# Designing a minibinder against a YdhG-like protein

The target, a YdhG-like domain-containing protein from Aurantimicrobium (possibly one domain of it): MNDVVKYNEGSDPTNRPVIDFLFEEFQQALPTATFKVWHGAPVFFLEDIPVVGYQDHKHGVKVLFWSGKDFSEPGLLGIGKHRAAGITYTEVDAINVEDLRRYLRLSSEIIWDYRQLRSQN

The starting binder, 67 residues long: MDDLEKYKTAEELFKAFYAALQEYKALRRKSGSVEDSPEGEEARKNAIRLARAYKKKLKEEEEAAQQ

Predicted structure:
Amino acid sequence: MNDVVKYNEGSDPTNRPVIDFLFEEFQQALPTATFKVWHGAPVFFLEDIPVVGYQDHKHGVKVLFWSGKDFSEPGLLGIGKHRAAGITYTEVDAINVEDLRRYLRLSSEIIWDYRQLRSQN
Amino acid sequence: MDDLEKYKTAEELFKAFYAALQEYKALRRKSGSVEDSPEGEEARKNAIRLARAYKKKLKEEEEAAQQ
Repeated sequence: MNDVVKYNEGSDPTNRPVIDFLFEEFQQALPTATFKVWHGAPVFFLEDIPVVGYQDHKHGVKVLFWSGKDFSEPGLLGIGKHRAAGITYTEVDAINVEDLRRYLRLSSEIIWDYRQLRSQN
Repeated sequence: MDDLEKYKTAEELFKAFYAALQEYKALRRKSGSVEDSPEGEEARKNAIRLARAYKKKLKEEEEAAQQ
């Protein structure tokens, strides 16, 4: 029923454990967030602002933190010209849970409102 | 190692992984904690172990299907 659940069930079988693990970790870390498939991939929102998402790829699951450049985290790679940064997970046992939870906490604390940037600038 | 032998297919291992993941989820929600309890940590490790077994079995099934 939920489009994120359908996305997860339809993902590459090799990536399913990573996808399902990330989905559970995101929900636990961001209990007030809403989530939907947005621009073709699951995205979590705090007060309608996108904060973190993941996408199924052939070579792993890409995680994007919309404010990730501002986290000062060496494990995240900057993506694009705004403040996003990400990490790719290929296996569940390669996920550093302490790091992931810290990234998710930072996502809830450092929020860049892309809607105001687009609509007013 | 011996308890994983009862799972004959990748589908069975995935179902076991998903059940372990749901147990982990329930233990985290019950504790209300940012950090895992000892029981939650054990459930997470079990889910990880099943995820590894699933991926290995899935690869074996794909190789067999190519014969």

Two binder helices and their connecting loop cover a mostly helical site. The target offers nonpolar surface at Pro13, Pro17, Phe21, Val92 and Val97, bordered by charged residues including Asp20, Glu24, Glu25, Asp93 and Arg101. All structures and outcomes here are computed, with nothing measured in a lab.

Each mutant is made from, and compared with, the incumbent, the best design so far. Residues belong to the binder unless marked as the target's.

## The two helices

Q: Tyr24 packs against target Phe21 and hydrogen-bonds to target Glu25 and Arg101, while Ala51 rests on target Pro17 and Val92. What does Tyr24→Ile/Ala51→Val do?

A: Predicted binding is sharply reduced, and no reliable complex emerges. Isoleucine cannot make tyrosine's side-chain hydrogen bonds, and valine may crowd a tight spot; either could be responsible.

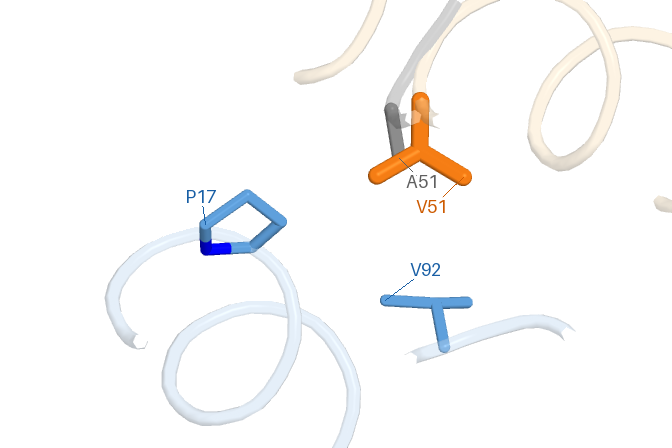
Ala51→Val beside target Pro17 and Val92, with the old side chain gray, the new one orange and target residues blue. In every panel, a dashed line is a polar contact in that particular model; some don't hold up in repeat predictions, and the text doesn't count them.

Q: Arg28 forms a salt bridge with target Glu25 and touches target Gln28 and Arg101. Arg44 lies against target Phe21 and Val97, also near that arginine. What follows from Arg28→Val/Arg44→Leu?

A: Predicted binding is about the same. Leu44 keeps both nonpolar contacts, Val28 touches only target Gln28, and Asp36 loses its salt bridge to target Arg101. Relief from charge repulsion may offset the lost bridges.

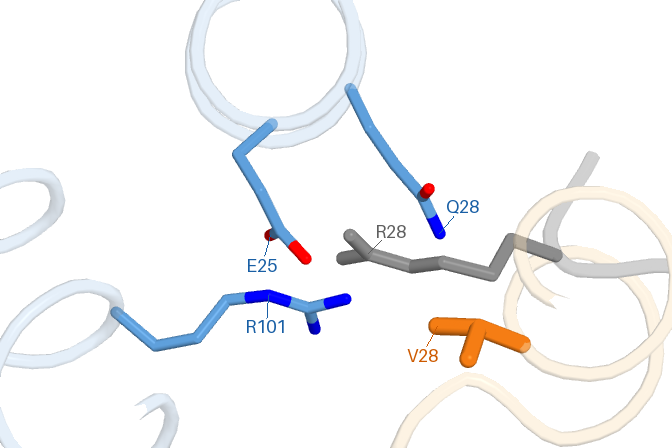
Arg28→Val with target Glu25, Gln28 and Arg101.

Q: Lys55 touches target Thr14 and hydrogen-bonds to the backbone of target Thr90. How does Arg28→Ile/Lys55→Gln fare, with Arg28's bridge again removed?

A: The prediction hardly moves. Ile28 rests on target Gln28, Gln55 bonds to the backbone of target Thr14, and Leu58 gains contact with that threonine. Neither positive charge seems essential.

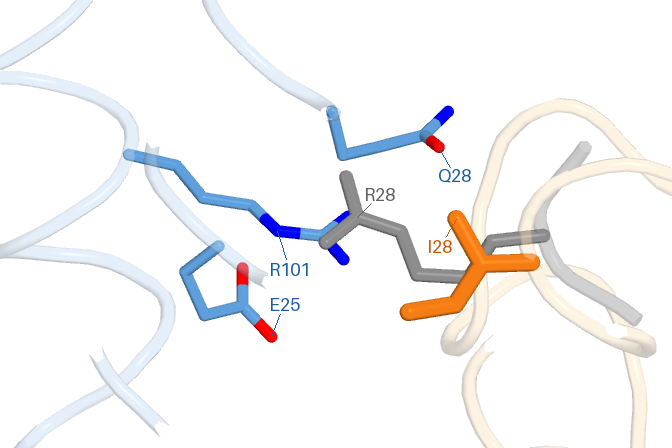
Arg28→Ile with target Glu25, Gln28 and Arg101.

Q: Phe14 leans on target Arg16, and Leu58 on target Pro13. What happens with Phe14→Asn/Leu58→Gly?

A: The mutant is predicted to bind far worse, with no dependable pose. Both substitutions remove nonpolar surface, and glycine may also loosen the helix.

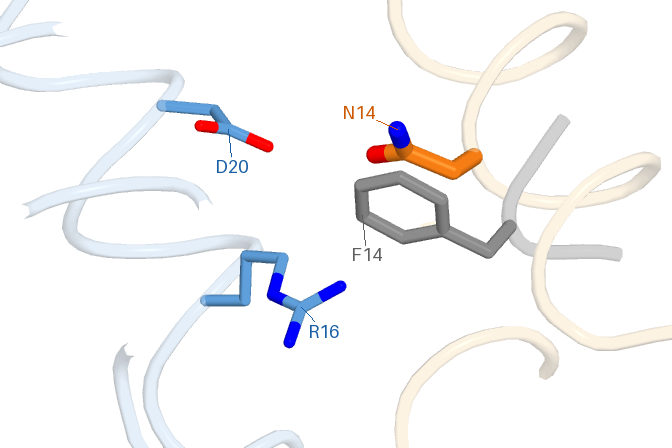
Phe14→Asn with target Arg16 and Asp20.

Q: Ala51 sits against target Pro17 and Val92, whereas Glu62 has no lasting target contact. What about Ala51→Ser/Glu62→Arg?

A: Predicted binding improves, and this becomes the incumbent. Ser51 is small enough to keep alanine's contacts. Arg62 forms a salt bridge with target Asp12 and a hydrogen bond with target Thr14. Reversing the charge near an aspartate plausibly helps, though neither substitution is tested alone.

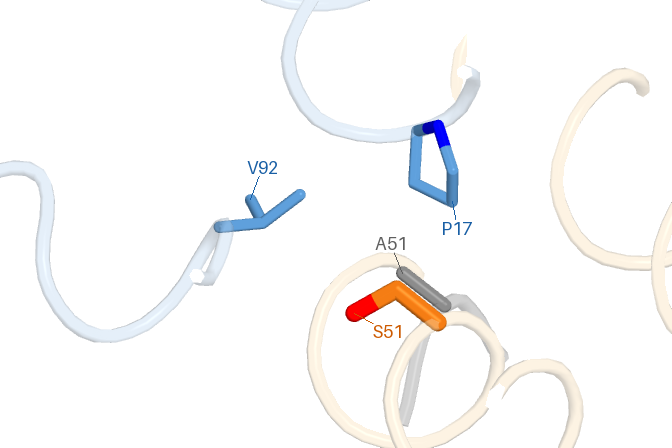
Ala51→Ser with target Pro17 and Val92.

Q: Tyr24 still meets target Phe21, Glu25 and Arg101, and Leu58 covers target Pro13. What is the effect of Tyr24→Asn/Leu58→Ser?

A: It is predicted to bind worse. Asn24 only grazes the target, Ser58 makes no stable contact, and neighboring contacts rearrange. The shorter polar side chains probably cannot replace the lost packing.

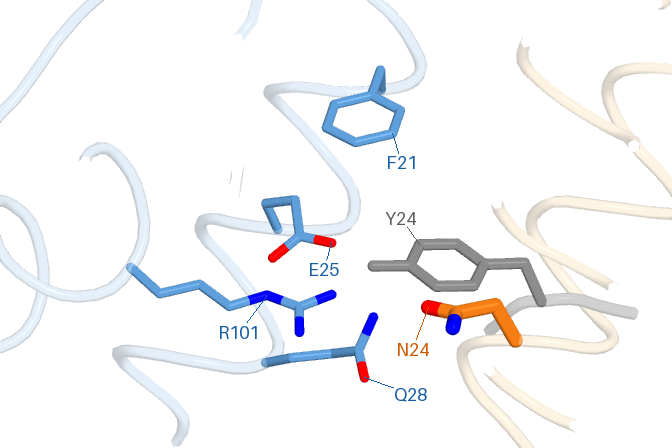
Tyr24→Asn with target Phe21, Glu25, Gln28 and Arg101.

Q: Leu21 nestles among target Asp20, Phe21 and Glu24, and Lys55 bonds to the backbone of target Thr90. How does Leu21→Asn/Lys55→Glu compare?

A: Predicted binding falls steeply, leaving no trustworthy pose. Asparagine may cover the target's aromatic ring poorly, and glutamate cannot donate a hydrogen bond to a backbone carbonyl.

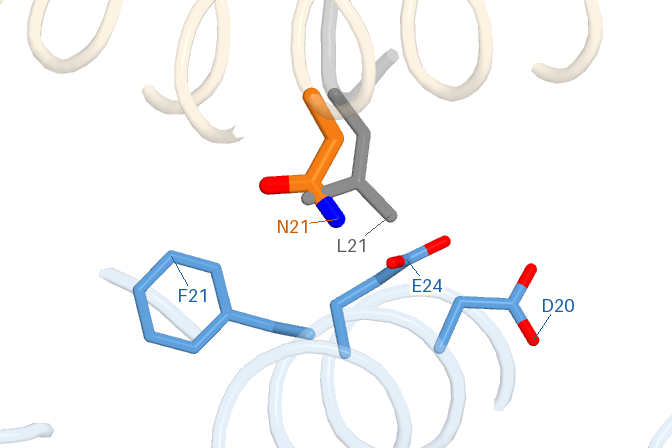
Leu21→Asn with target Asp20, Phe21 and Glu24.

Q: Lys25 and Arg52 pack against and form salt bridges with target Glu24 and Asp93, respectively. What does Lys25→Met/Arg52→Lys bring?

A: This mutant is predicted to bind better and takes over as incumbent. Met25 lies across target Glu24 and Glu25, Lys52 preserves the bridge, and Gln22 gains a hydrogen bond to target Glu24. Tyr24 loses its bond to target Glu25, and Arg44 shifts away from target Phe21 and Arg101. Packing against the glutamates' carbon chains may be worth more than the old bridge, but the credit cannot be divided.

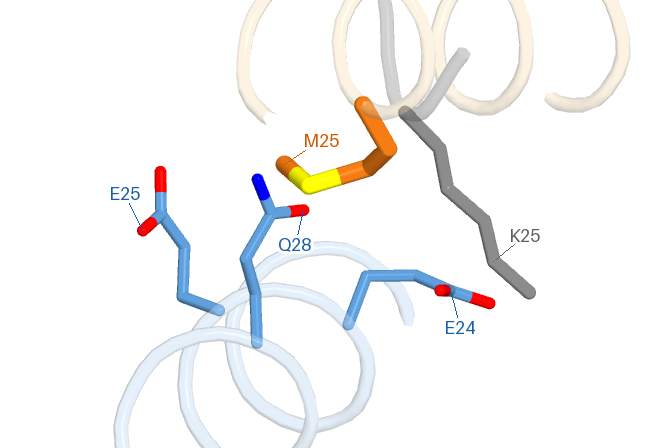
Lys25→Met with target Glu24, Glu25 and Gln28.

## The loop and the helix faces

Q: Arg28 pairs with target Glu25 close to target Arg101, and the loop's Glu35 sits near the like-charged target Glu98. What comes of Arg28→Lys/Glu35→Gln?

A: Predicted binding is essentially unchanged. Lys28 reproduces arginine's attraction and repulsion alike, while Gln35 just brushes target Arg101. The acidic pairing that disappears apparently cost little.

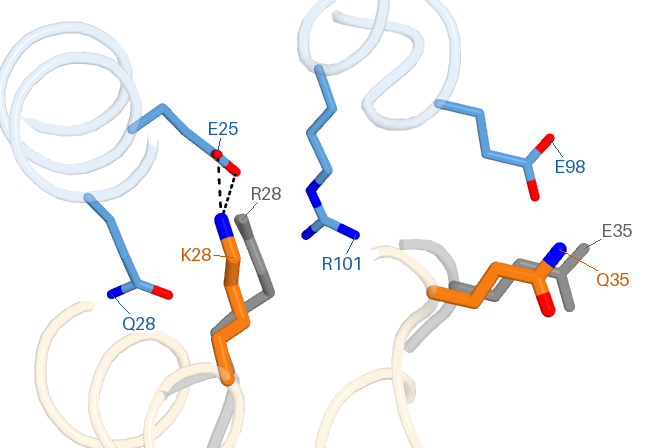
Arg28→Lys/Glu35→Gln with target Glu25, Gln28, Glu98 and Arg101.

Q: Phe14 contacts target Arg16, and Lys55 the backbone of target Thr90. What does Phe14→Tyr/Lys55→Leu do?

A: It is predicted to bind about as well. Tyr14 packs against and hydrogen-bonds to target Arg16 and Asp20; Leu55 trades a hydrogen bond for contact with target Thr14. Exposed hydrogen bonds may add little because water competes for them.

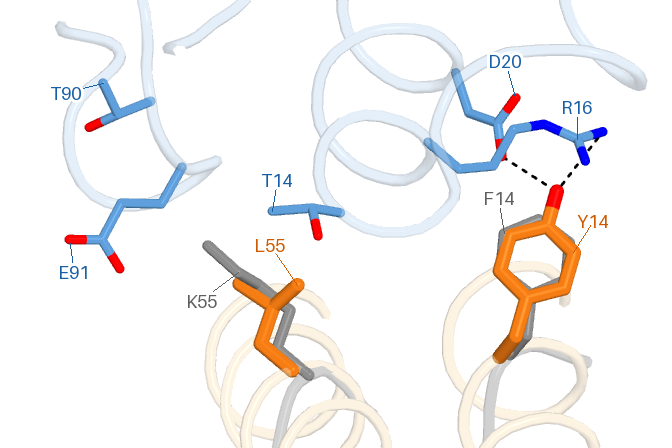
Phe14→Tyr/Lys55→Leu with target Thr14, Arg16, Asp20, Thr90 and Glu91.

Q: Arg29 skims target Gln28. Tyr54 covers target Pro13 and Pro17 and hydrogen-bonds to the former's backbone. What follows Arg29→Gln/Tyr54→Arg?

A: Predicted binding is greatly reduced. Gln29 bonds to target Glu24, but Arg54 finds no steady partner, and Leu21, Ile48 and Ser51 each lose contact with part of the site. A charged side chain likely suits the proline surface poorly.

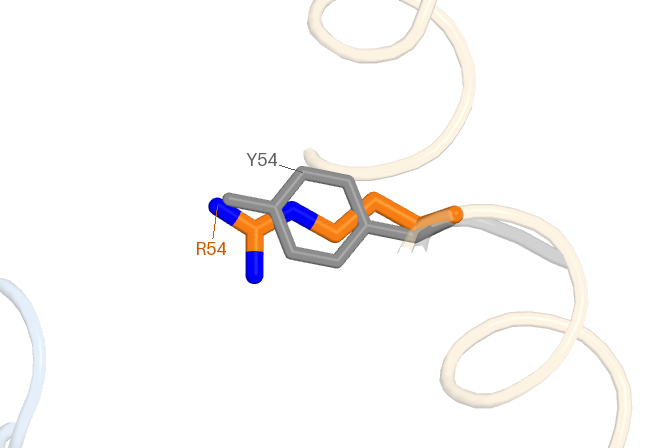
Tyr54→Arg, with the old binder laid onto the new pose.

Q: Leu21 touches target Asp20, Phe21 and Glu24, and Arg44 now touches target Val97. How does Leu21→Lys/Arg44→His fare?

A: The mutant is predicted to bind worse. Lys21 keeps those neighbors and adds a salt bridge to target Asp20, while His44 switches to target Phe21. Glu11 gains a bridge to target Arg16, but Gln22 loses its bond to target Glu24 and Ile48 leaves target Val92. The new bridges may not repay the cost of placing charge beside an aromatic patch.

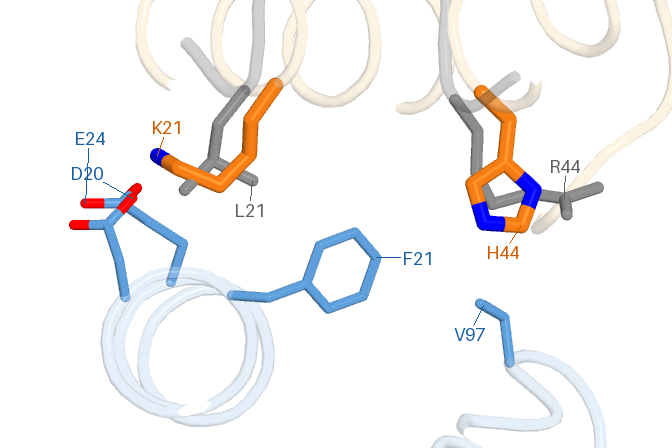
Leu21→Lys/Arg44→His with target Asp20, Phe21, Glu24 and Val97.

Q: Val34 hydrogen-bonds through its backbone to target Arg101, and Arg44 rests on target Val97. What about Val34→Glu/Arg44→Leu?

A: There is no real change in predicted binding. Glu34 makes no persistent contact, Leu44 covers target Phe21 and Val97, and Ile48 loses target Val92. Position 44 seems to work through its hydrocarbon portion, which leucine also supplies.

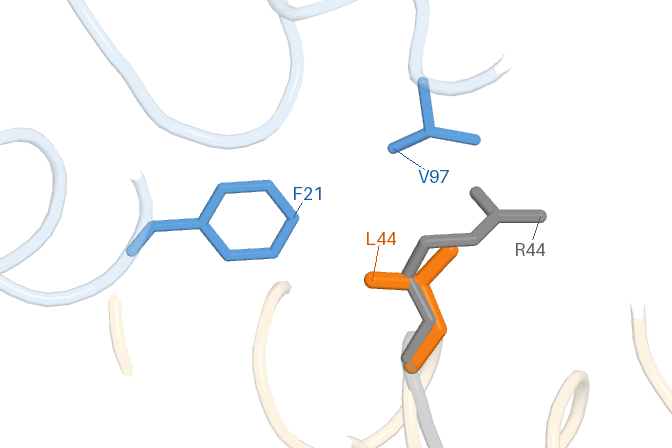
Arg44→Leu with target Phe21 and Val97.

Q: Arg28 still bridges to target Glu25 beside target Gln28 and Arg101, while Ser33 has no steady partner. What is the effect of Arg28→Val/Ser33→Gly?

A: Predicted binding is improved, making this the incumbent. Val28 packs against target Gln28 and Arg101 without repelling the arginine, and Gly33 lightly touches both. Val28 brought no gain in its earlier pairing, so the benefit may depend on glycine's flexibility or on the other changes since then.

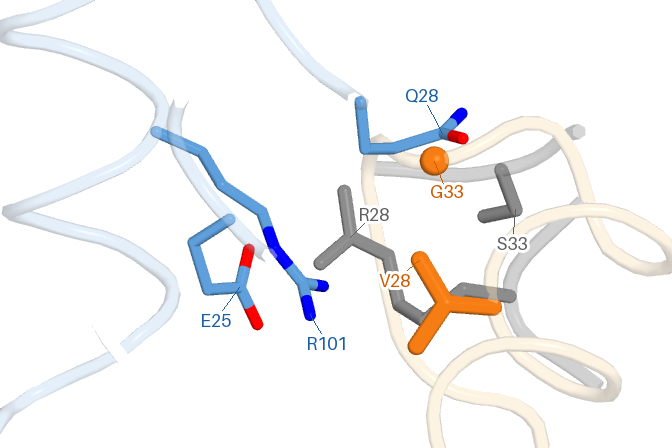
Arg28→Val/Ser33→Gly with target Glu25, Gln28 and Arg101.

## Around the target's prolines and Gln28

Q: Arg29 has only glancing contact with target Gln28, and Tyr54 spans target Pro13 and Pro17. What happens with Arg29→Met/Tyr54→His?

A: It is predicted to bind much worse, and its placement is uncertain. Histidine's smaller, more polar ring may cover the prolines badly, although Met29 could contribute.

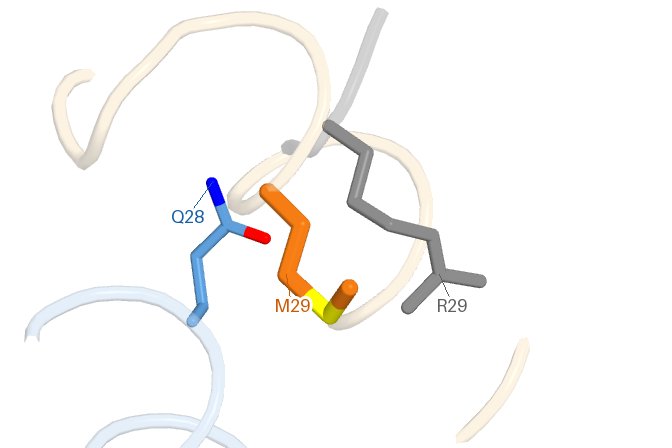
Arg29→Met near target Gln28, with the mutant laid onto the earlier design's pose.

Q: Phe17 packs against target Pro17 and Val92, while Arg29 remains at the edge by target Gln28. How does Phe17→Glu/Arg29→Tyr compare?

A: Predicted binding drops heavily, with no convincing complex. Burying glutamate against nonpolar residues is the likely problem. However, every Arg29 substitution has accompanied a large loss, so that position cannot be cleared.

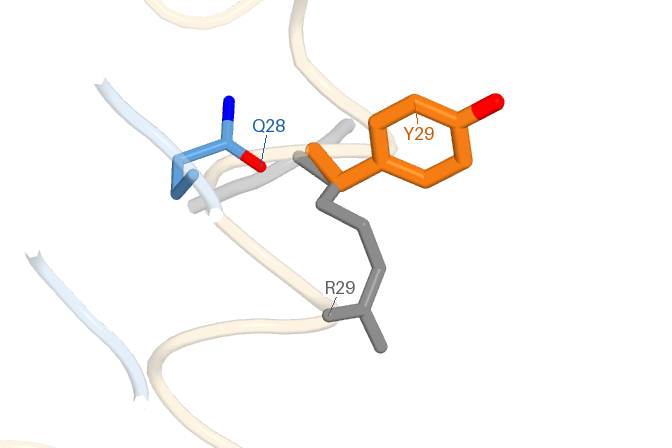
Arg29→Tyr near target Gln28, with the mutant laid onto the earlier design's pose.

Q: Ile48 lies on target Val92 and Asp93, and Tyr54 covers both target prolines with a backbone hydrogen bond to one. What does Ile48→Leu/Tyr54→Trp do?

A: The mutant is predicted to bind far worse. Leu48 keeps its partners, and Trp54 touches target Pro13, Thr14 and Pro17 without the hydrogen bond. Phe14 and Leu21 shift toward target Pro17, losing earlier contacts, which suggests the bulkier ring disturbs the fit.

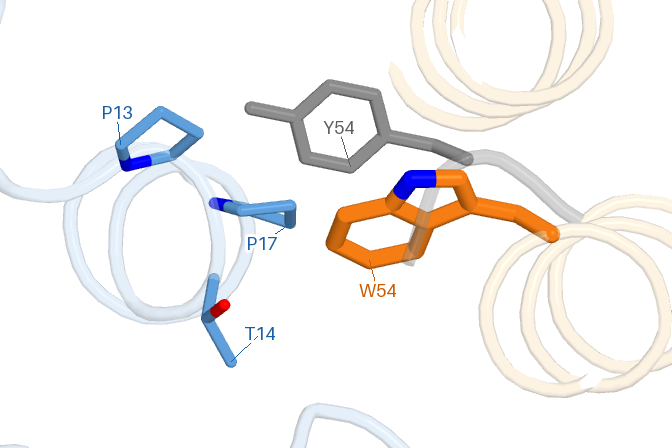
Tyr54→Trp with target Pro13, Thr14 and Pro17.

Q: In this incumbent too, Phe14 meets target Arg16 and Lys55 bonds to the backbone of target Thr90. What does Phe14→Tyr/Lys55→Leu do here?

A: Once again, predicted binding stays level. Tyr14 packs against target Arg16 and Asp20, bonding to the latter. Leu55 touches target Thr14, and Lys52 gains a salt bridge to target Glu91. Gains and losses may simply balance.

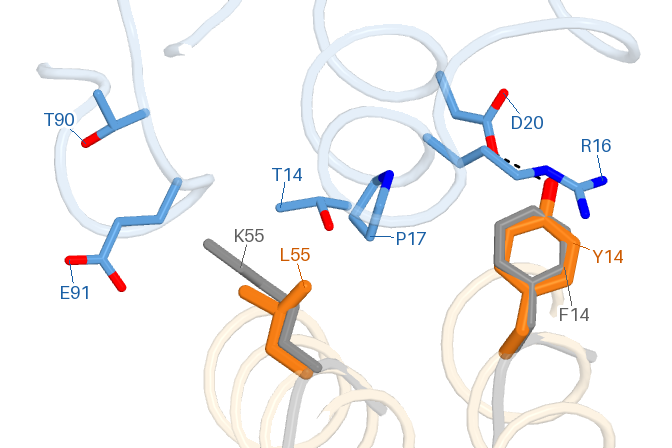
Phe14→Tyr/Lys55→Leu with target Thr14, Arg16, Asp20, Thr90 and Glu91.

Q: Tyr54 engages target Pro13 and Pro17, and Arg62 engages target Asp12 and Thr14. What results from Tyr54→Met/Arg62→Asn?

A: Predicted binding is roughly unchanged. Met54 retains only target Pro17, and Asn62 has no lasting contact. The contacts do not explain this tolerance, though flexible, nonpolar methionine may fit where arginine, histidine and tryptophan do not. Neither tyrosine's hydrogen bond nor Arg62's bridge appears indispensable.

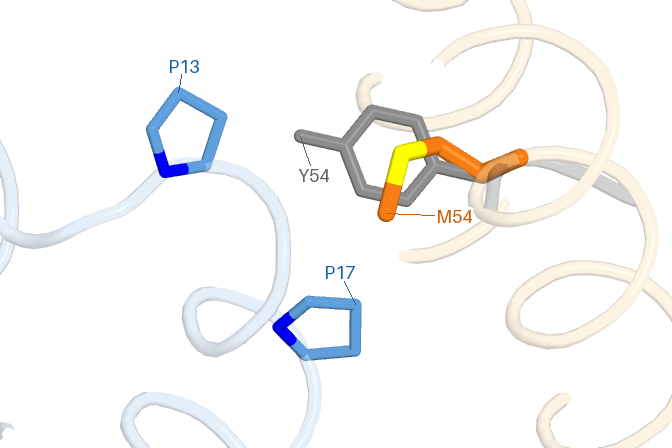
Tyr54→Met with target Pro13 and Pro17.

## What this target wants from a binder

The best design carries Lys25→Met/Arg28→Val/Ser33→Gly/Ala51→Ser/Arg52→Lys/Glu62→Arg. It is predicted to bind far better than the start, with a confidently modelled interface.

Its sequence: MDDLEKYKTAEELFKAFYAALQEYMALVRKSGGVEDSPEGEEARKNAIRLSKAYKKKLKEEREAAQQ

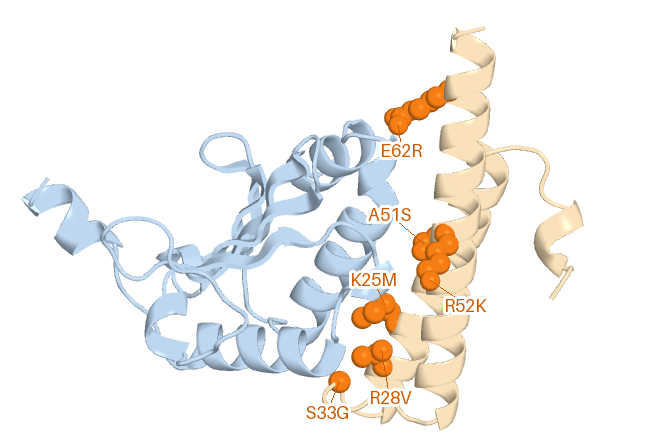
The final complex, with the target pale blue, the binder pale orange and side chains that differ from the start as orange spheres.

Because substitutions came in pairs, advice on single positions is inference. The predictions favor nonpolar cover for the target's prolines, Phe21 and valines, supplied by Phe17, Leu21, Tyr24, Ile48, Tyr54 and Leu58. They also favor an aromatic ring at 14 against target Arg16 and a small residue at 51. Methionine is tolerated at 54, leucine at 44, and glutamine or leucine at 55.

At the rim, they favor Met25 along the target's glutamates, and uncharged Val28 with Gly33 near target Arg101, which Tyr24, Asp36 and the Val34 backbone also engage. Lys52 and Arg62 complement target Asp93 and Asp12, though the latter bridge seems optional.

The predictions disfavor charged or short polar side chains in place of the main packing residues, and arginine, histidine or tryptophan at 54. Valine at 51, glutamate at 55 and changes to Arg29 remain suspect. Extra hydrogen bonds and salt bridges do not reliably improve predicted binding, so the nonpolar fit should come first.